Biochemist: The target is an archease domain-containing protein from Methanocorpusculaceae, and the binder is a nanobody, numbered sequentially rather than by an antibody scheme.

Target: MVFEELEHTADIRMRISAPDLSSLFSESGFALAKILYGAYPLEPSTDSFPIHAEGKDREELIVNFLSELLFLTETEYLIPQKFTLSVGDSVSGTVEGVLFDREKHAGGTGVKGISYSGLSLTRTKTGYELIIIFDI

Starting nanobody: QVKLEESGGGLVQAGRSLRLSCAASEHTDSSYVMGWFRQAPGKERESVAVINADGDRTSYADSVKGRFTISRDNAKKTLYLQMNSLKPEDTAVYYCAAKDGGVPYFSSWGQGTQVTVSS

A model of the two together, with the target as the first chain:
């Protein structure tokens, strides 16, 4: 191929590191929230929601978890402040936070979905590393 | 802004079914979260059902779970609400809504379609 149109989307690729899977999933949730809402302050939580996801492997599990979180933010207007997660064959727990208020919170960038393209979740000497793309 | 137009409302006897449709404009070709809302006379507008962009995740109000089904056909840019086992309490104006442009709130709304359920 001599010529090809360059992709001009502003999809967001992130590296996320954590010492354990529970923390990795939590940090990934905060990464998604930062895209959705921009830099937002930590505040005392006013609401708590259950969250659960299944997956055949850890890659599917993180994508499904983030997809559930995305949908939760879309239905409940949640700005996450705290995750309490148990991660094994599935992920279960709660996300606590505040509800988006147009008078108090700036918006960020809409996320259409979580990409499998280039997805990598690996063990490291100090924990885990996730490379992931958010479709915008 | 996506333009939304509801159809399929009307008068129906309790216990029967009705299907609402919502056509999204051809001029905005973004996938977005969509939902059905309703407002009965003298009450606040409430969420009925929400569906994500891909159509594989849904959420329902407790009062309609098991009776209503939200679905979407992205090729036709159409959102549906199948309403089974209708009750007089379901009488309301039903609105189609979308999170246009990826904002964290429903920014685009249809004009609404009246559903009246007689006993």
């Amino acid at each position: 191929m001599v010529f090809e149109e360059l992709e001009h989307t502003a999809d967001i690729r992130m590296r996320i590191s954590a010492p354990d899977l529970s923390s990795l999933f939590s940090e990934s949730g905060f990464a998604l929230a930062k895209i959705l809402y921009g830099a937002y302050p930590l505040e005392p939580s006013t609401d708590s929601f259950p969250i659960h996801a299944e997956g055949k492997d850890r890659e599917e599990l993180i994508v499904n978890f983030l997809s559930e979180l995305l949908f939760l933010t879309e239905t409940e207007y949640l700005i996450p402040q705290k995750f309490t997660l148990s991660v094994g064959d599935s992920v279960s727990g709660t996300v606590e936070g505040v509800l988006f208020d147009r008078e108090k919170h700036a918006g960020g960038t809409g996320v259409k979905g979580i990409s499998y393209s280039g997805l990598s979740l690996t063990r490291t000497k100090t924990g885990y590393e996730l490379i992931i793309i958010f479709d915008i | 802004q996506v333009k939304l137009e509801e159809s399929g409302g009307g008068l129906v006897q309790a216990g029967r079914s009705l299907r609402l449709s919502c056509a999204a404009s051809e001029h905005t070709d973004s996938s977005y979260v969509m939902g059905w809302f309703r407002q009965a006379p003298g009450k606040e507008r409430e969420s009925v059902a929400v569906i994500n962009a891909d159509g594989d995740r849904t959420s329902y109000a407790d009062s309609v779970k098991g009776r209503f089904t939200i679905s979407r056909d992205n090729a036709k840019k159409t959102l549906y609400l199948q309403m089974n086992s209708l009750k007089p309490e379901d009488t309301a104006v039903y609105y189609c809504a979308a999170k246009d442009g990826g904002v964290p709130y429903f920014s685009s709304w249809g004009q609404g379609t009246q559903v009246t359920v007689s006993s």

How does the nanobody sit?

Structural biologist: All structures and effects here are computed predictions, plausible but untested. In and around the binder's CDR2, Val50, Asn52, Arg57 and Ser59 gather around Phe71 on a target helix, and Arg57 forms a salt bridge with target Glu68. Val33 of CDR1 and Lys99 of CDR3 meet target Glu74. Further along CDR3, Pro104 lies against target Tyr37 and Phe100, and Tyr105 against Phe100 and Arg102.

Biochemist: With that design as the reference, the first trial is P104Y+F106L in CDR3. Pro104 has those two aromatic partners, while Phe106 grazes target Glu74 and Tyr77. What happens?

Structural biologist: Predicted binding is weaker, so the reference stays. The variant cannot be placed reliably on the target. Losing proline's rigidity or phenylalanine's ring might unsettle the loop, but the two effects cannot be separated.

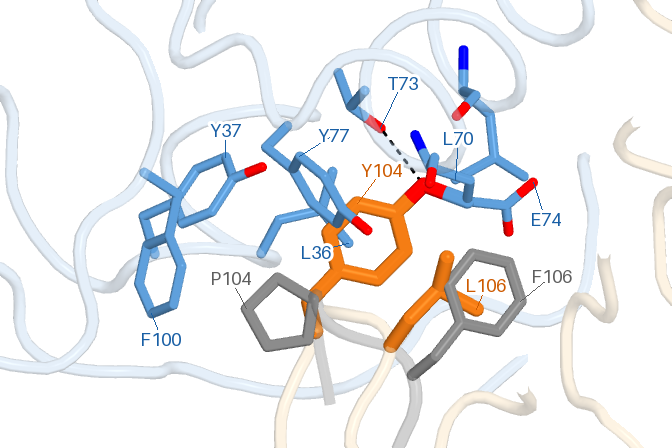
P104Y+F106L near target Tyr37, Glu74, Tyr77 and Phe100, with old side chains gray, new ones orange and target residues blue. Only one of the repeated predictions is pictured each time, with dashes for its possible hydrogen bonds; only those that persist from model to model count as bonds in the text.

Biochemist: What about A53S in CDR2, where Ala53 has no lasting target contact?

Structural biologist: Predicted affinity is about the same, and alanine stays. Ser53 forms a hydrogen bond to the backbone of target Lys112, which may only repay the cost of taking its hydroxyl out of water.

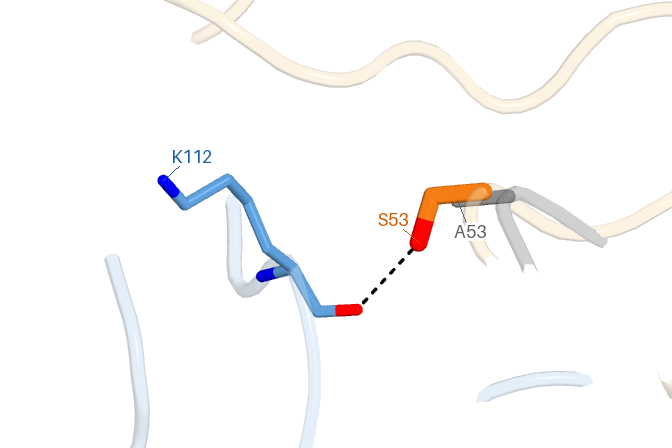
A53S beside target Lys112.

Biochemist: Next is K99I+S107D in CDR3. Lys99 rests against target Glu74 and hydrogen-bonds to its backbone, while Ser107 has no consistent partner.

Structural biologist: The pair is predicted to boost binding and becomes the reference. Ile99 still touches Glu74, without the hydrogen bond, and Asp107 finds no regular partner. Binder Val103 now reaches target Phe100, and Tyr105 reaches target Tyr77. The loop may be seated better, though neither substitution can be credited alone.

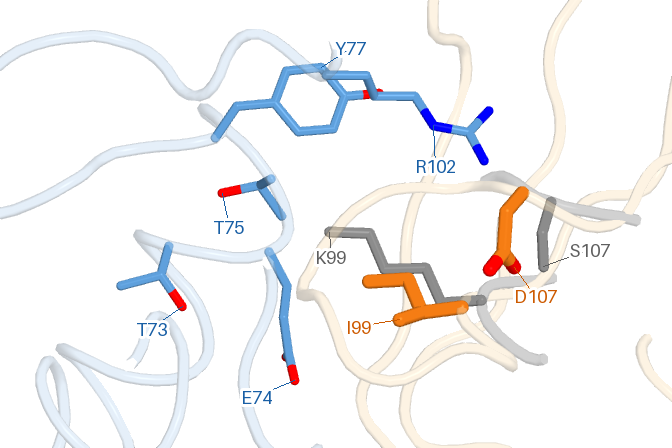
K99I+S107D with target Glu74, Tyr77 and Arg102.

Biochemist: How does F106I fare on that background? The binder's Phe106 only brushes target Glu74 and Tyr77.

Structural biologist: Computed binding goes down sharply, and phenylalanine is retained. No dependable pose emerges. Such light contacts do not explain so large a loss, but the ring may support the shape of CDR3 in a way that branched isoleucine cannot.

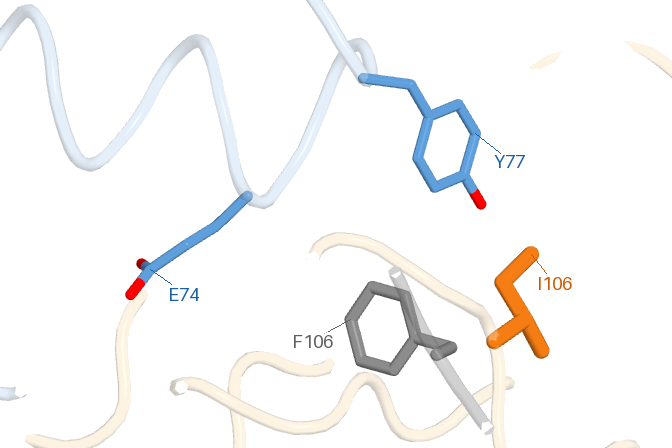
F106I near target Glu74 and Tyr77.

Biochemist: And S30D+I99V? Ser30 in CDR1 touches Lys112 on a target strand, and Ile99 touches target Glu74.

Structural biologist: Predicted affinity is lower, so neither is kept. The binding arrangement is too uncertain to show whether Asp30 pairs with the lysine. Valine may fill less space at position 99, or aspartate may disturb CDR1.

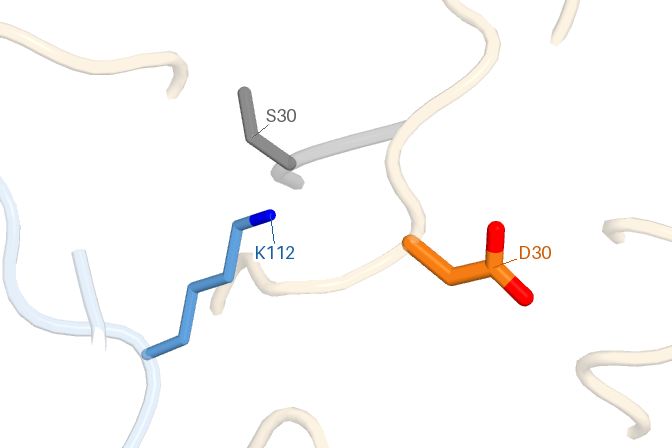
S30D near target Lys112, with the variant laid onto the earlier design's pose.

Biochemist: Then comes D29N+V103I. Asp29 in CDR1 skims target Lys112, and Val103 in CDR3 sits against target Phe100.

Structural biologist: Computed binding hardly moves, and the reference stands. Asn29 remains marginal, while Ile103 keeps Phe100 and adds target Gly107. The extra contact brings no evident benefit in this pairing.

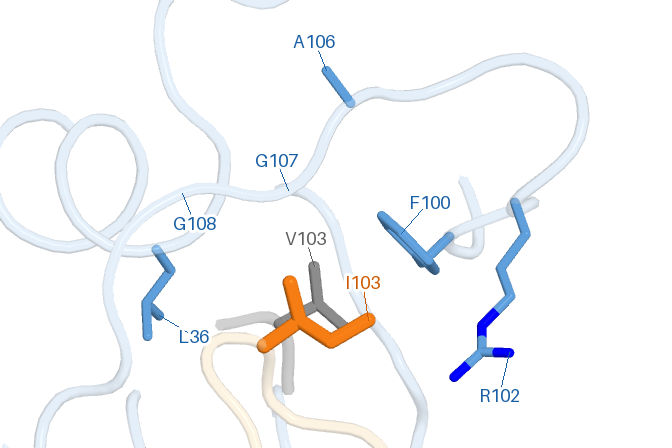
V103I among target Leu36, Phe100, Arg102 and Gly107.

Biochemist: What does V33A do? Val33 in CDR1 leans on Glu74 of the target helix.

Structural biologist: Predicted binding is much stronger, and this becomes the reference. Ala33 still contacts Glu74, and binder Pro104 gains target Thr73. Valine's branched side chain may have crowded the helix, so trimming it to a methyl group could let neighboring CDR3 settle closer.

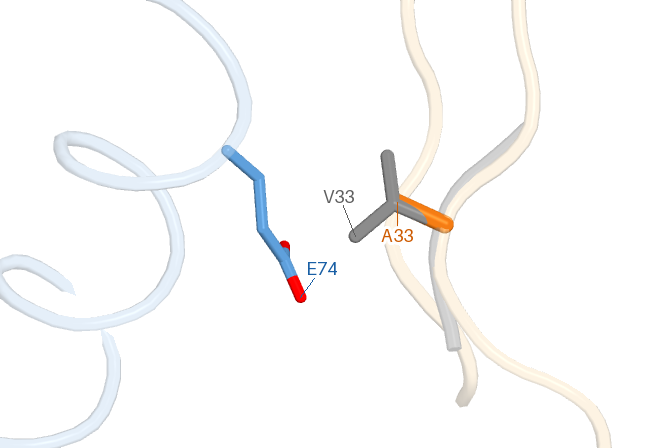
V33A beside target Glu74.

Biochemist: Now S59I+P104M. The binder's Ser59 touches target Phe71, and Pro104 nestles among target Leu36, Tyr37, Thr73 and Glu74.

Structural biologist: The pair is strongly disfavored by the calculation and is dropped. There is no trustworthy pose to inspect. Long, flexible methionine may fit poorly where compact proline sat, which would agree with the earlier loss involving tyrosine there. Both trials included another substitution, however, and Ile59 could also crowd Phe71.

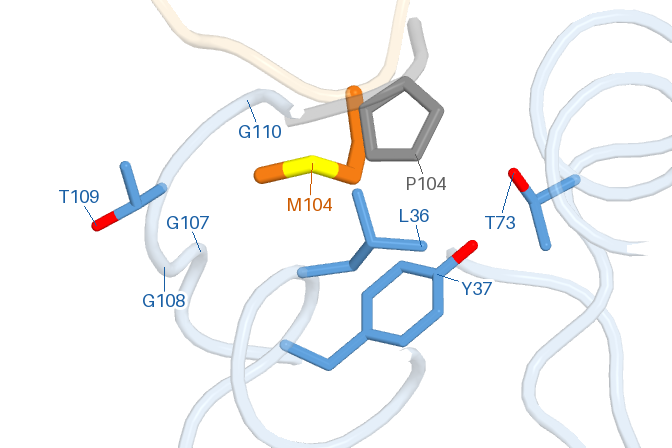
P104M among target Leu36, Tyr37, Thr73 and Gly107 to Gly110.

Biochemist: A53S comes up again, now that the binder's Ala53 rests against target Lys112. What is the result?

Structural biologist: Predicted affinity is essentially unchanged, so Ala53 remains. Serine makes the same contact, suggesting that either small side chain is adequate.

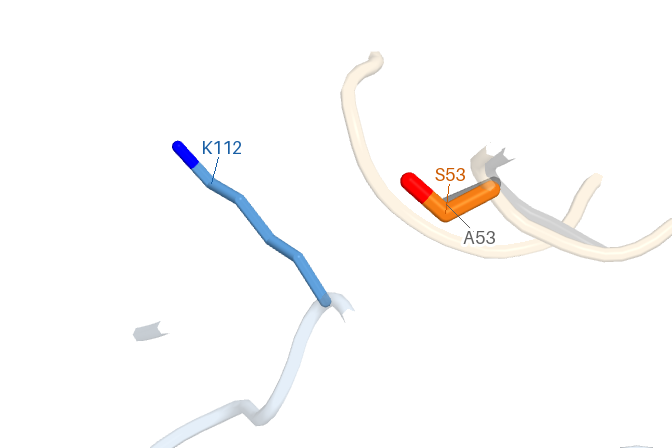
A53S next to target Lys112.

Biochemist: F106I also returns. In this reference, the binder's Phe106 lies against target Tyr77.

Structural biologist: It is predicted to diminish binding greatly and is discarded. Ile106 has no persistent target contact. Binder Pro104 picks up Tyr77, but Tyr32, Arg57 and Val103 lose their packing against target Val111, Glu68 and Gly107, respectively. Such scattered changes suggest that the ring helps position the whole binding surface.

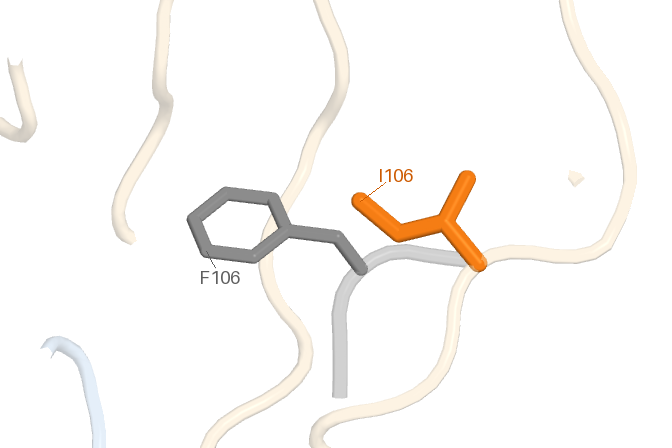
F106I, with the old binder laid onto the new pose and no target residue close enough to draw.

Biochemist: What about T58V in CDR2, where Thr58 is just within reach of target Phe71?

Structural biologist: The calculation shows no real preference, and threonine stays. Val58 is equally peripheral, so exchanging a hydroxyl for a methyl probably changes little that the target encounters.

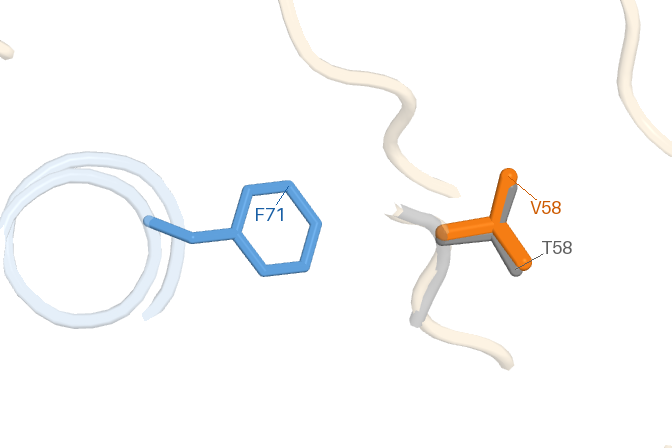
T58V near target Phe71.

Biochemist: And S30G? The binder's Ser30 now makes only glancing contact with target Lys112.

Structural biologist: Predicted binding holds level, leaving the reference as it is. Gly30 has no stable contact, which suggests that the serine side chain contributes little here.

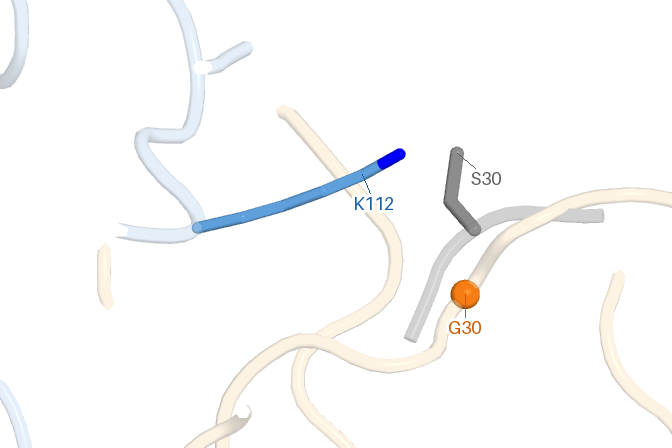
S30G near target Lys112.

Biochemist: Next is N52G. Asn52 is one of the CDR2 residues pressed against target Phe71.

Structural biologist: Predicted affinity is far lower, so asparagine is kept. Gly52 scarcely reaches the ring, and binder Tyr32 and Val103 lose target Val111 and Gly107, respectively. A new salt bridge from binder Asp29 to target Lys112 does not compensate. Glycine probably leaves a gap beside Phe71 and may also loosen CDR2.

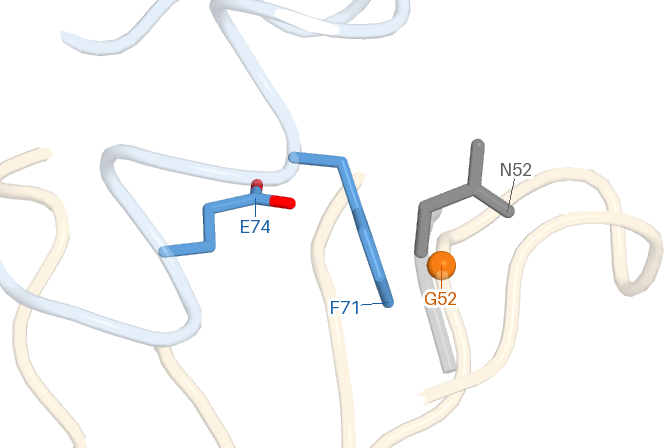
N52G with target Phe71 and Glu74.

Biochemist: How about D29Y? In the reference, the binder's Asp29 only grazes target Lys112.

Structural biologist: Computed binding stays about where it was, and Asp29 remains. Tyr29 finds no lasting partner. Together with the trial containing asparagine, this suggests that a negative charge is dispensable here.

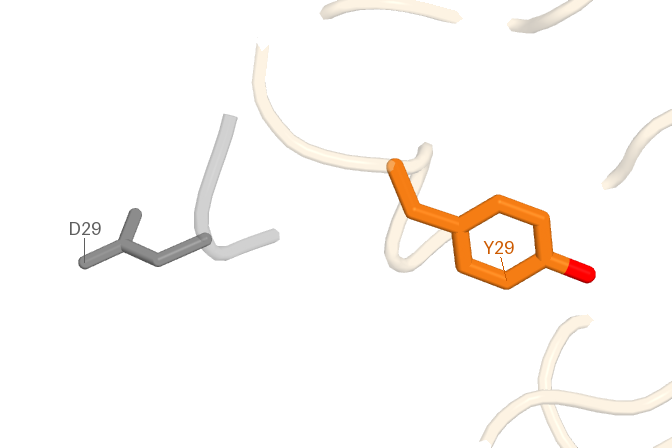
D29Y, with the old binder laid onto the new pose and no target residue near enough to show.

Biochemist: Then Y32E. Tyr32 in CDR1 lies along target Gly110, Val111 and Lys112.

Structural biologist: Computed binding goes down, and tyrosine stays. Glu32 loses Val111 and only skims Gly110 and Lys112. A broad ring seems to cover this stretch better than a flexible, water-loving carboxylate, even with a lysine nearby.

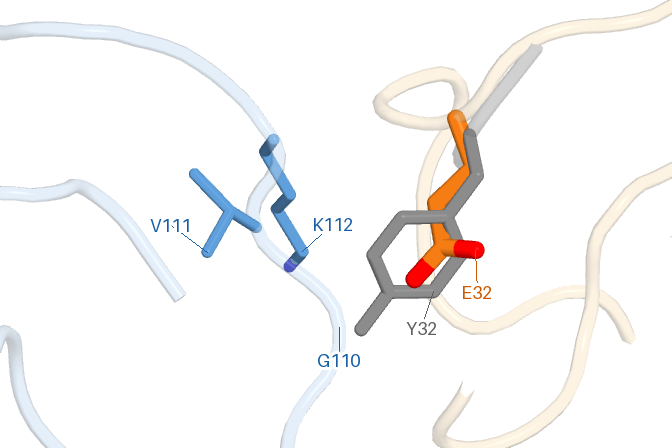
Y32E alongside target Gly110, Val111 and Lys112.

Biochemist: What happens with V103P? Val103 in CDR3 contacts target Phe100 and Gly107.

Structural biologist: Predicted affinity is higher, making this the reference. Pro103 keeps both contacts and adds target Tyr37, while binder Asp107 now forms a salt bridge with target Arg102. Proline packs well against aromatic rings, and consecutive prolines at 103 and 104 may hold the loop in a shape that fits.

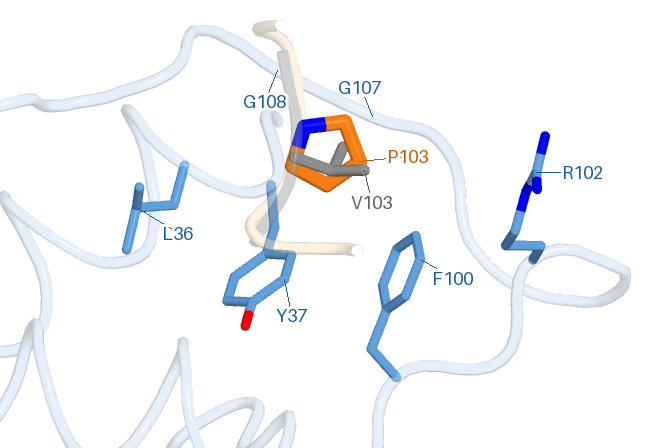
V103P among target Tyr37, Phe100, Arg102 and Gly107.

Biochemist: And V50I? Val50 in CDR2 touches Phe71 and Thr75 on the target helix.

Structural biologist: Predicted binding is much the same, so valine remains. Ile50 touches the same residues, and there appears to be room for its extra carbon without any advantage.

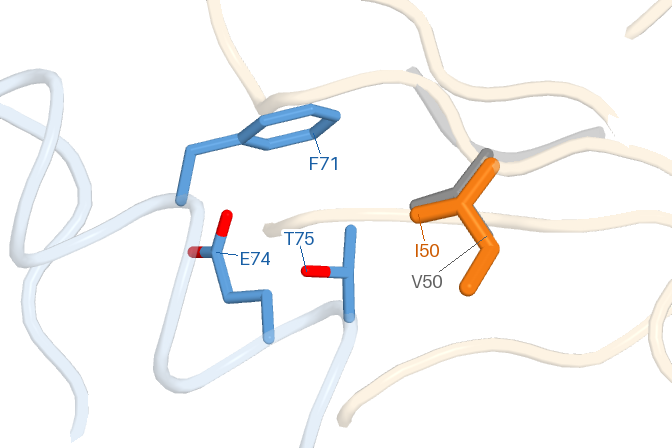
V50I with target Phe71, Glu74 and Thr75.

Biochemist: Which design comes out best overall?

Structural biologist: The one carrying V33A+K99I+V103P+S107D. Its predicted binding is much stronger than the starting design's, and its interface is modelled with confidence.

Final nanobody: QVKLEESGGGLVQAGRSLRLSCAASEHTDSSYAMGWFRQAPGKERESVAVINADGDRTSYADSVKGRFTISRDNAKKTLYLQMNSLKPEDTAVYYCAAIDGGPPYFDSWGQGTQVTVSS

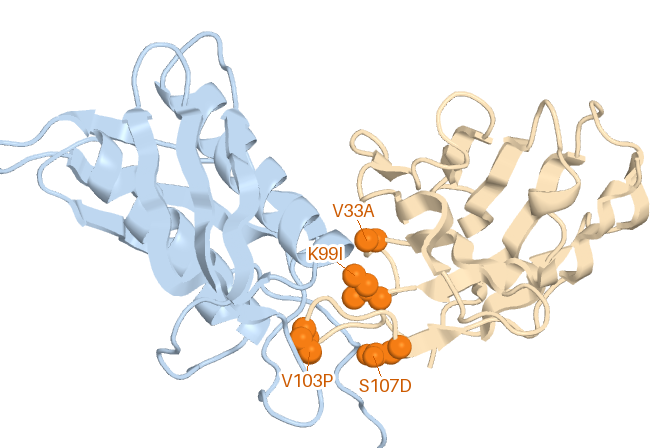
The whole final complex, with the target pale blue, the binder pale orange and side chains that differ from the start as orange spheres.

Biochemist: So what does this target want from a binder?

Structural biologist: The predictions favor a close fit to the target helix bearing Phe71 and Glu74. Binder Val50, Asn52, Arg57 and Ser59 surround Phe71, with Arg57 also pairing with target Glu68. Position 50 accepts valine or isoleucine. Against Glu74, small alanine is strongly preferred to valine at binder position 33. Isoleucine at 99 and aspartate at 107 are favored as a pair, with the aspartate reaching target Arg102 in the final design.

On the neighboring target surface, the predictions favor rings. Binder Pro103 and Pro104 fit around target Tyr37, Tyr105 meets target Tyr77, Phe100 and Arg102, and Phe106 meets Tyr77 while probably bracing CDR3. Binder Tyr32 covers target Gly110 to Lys112.

The calculation disfavors isoleucine at binder position 106, glycine at 52 and glutamate at 32. Larger residues at 104 also look risky, though they appear only in paired substitutions. The changes tried at 29, 53 and 58, and glycine at 30, make little difference. Overall, predicted binding seems to depend more on shape and well-supported loops than on an added polar contact with target Lys112.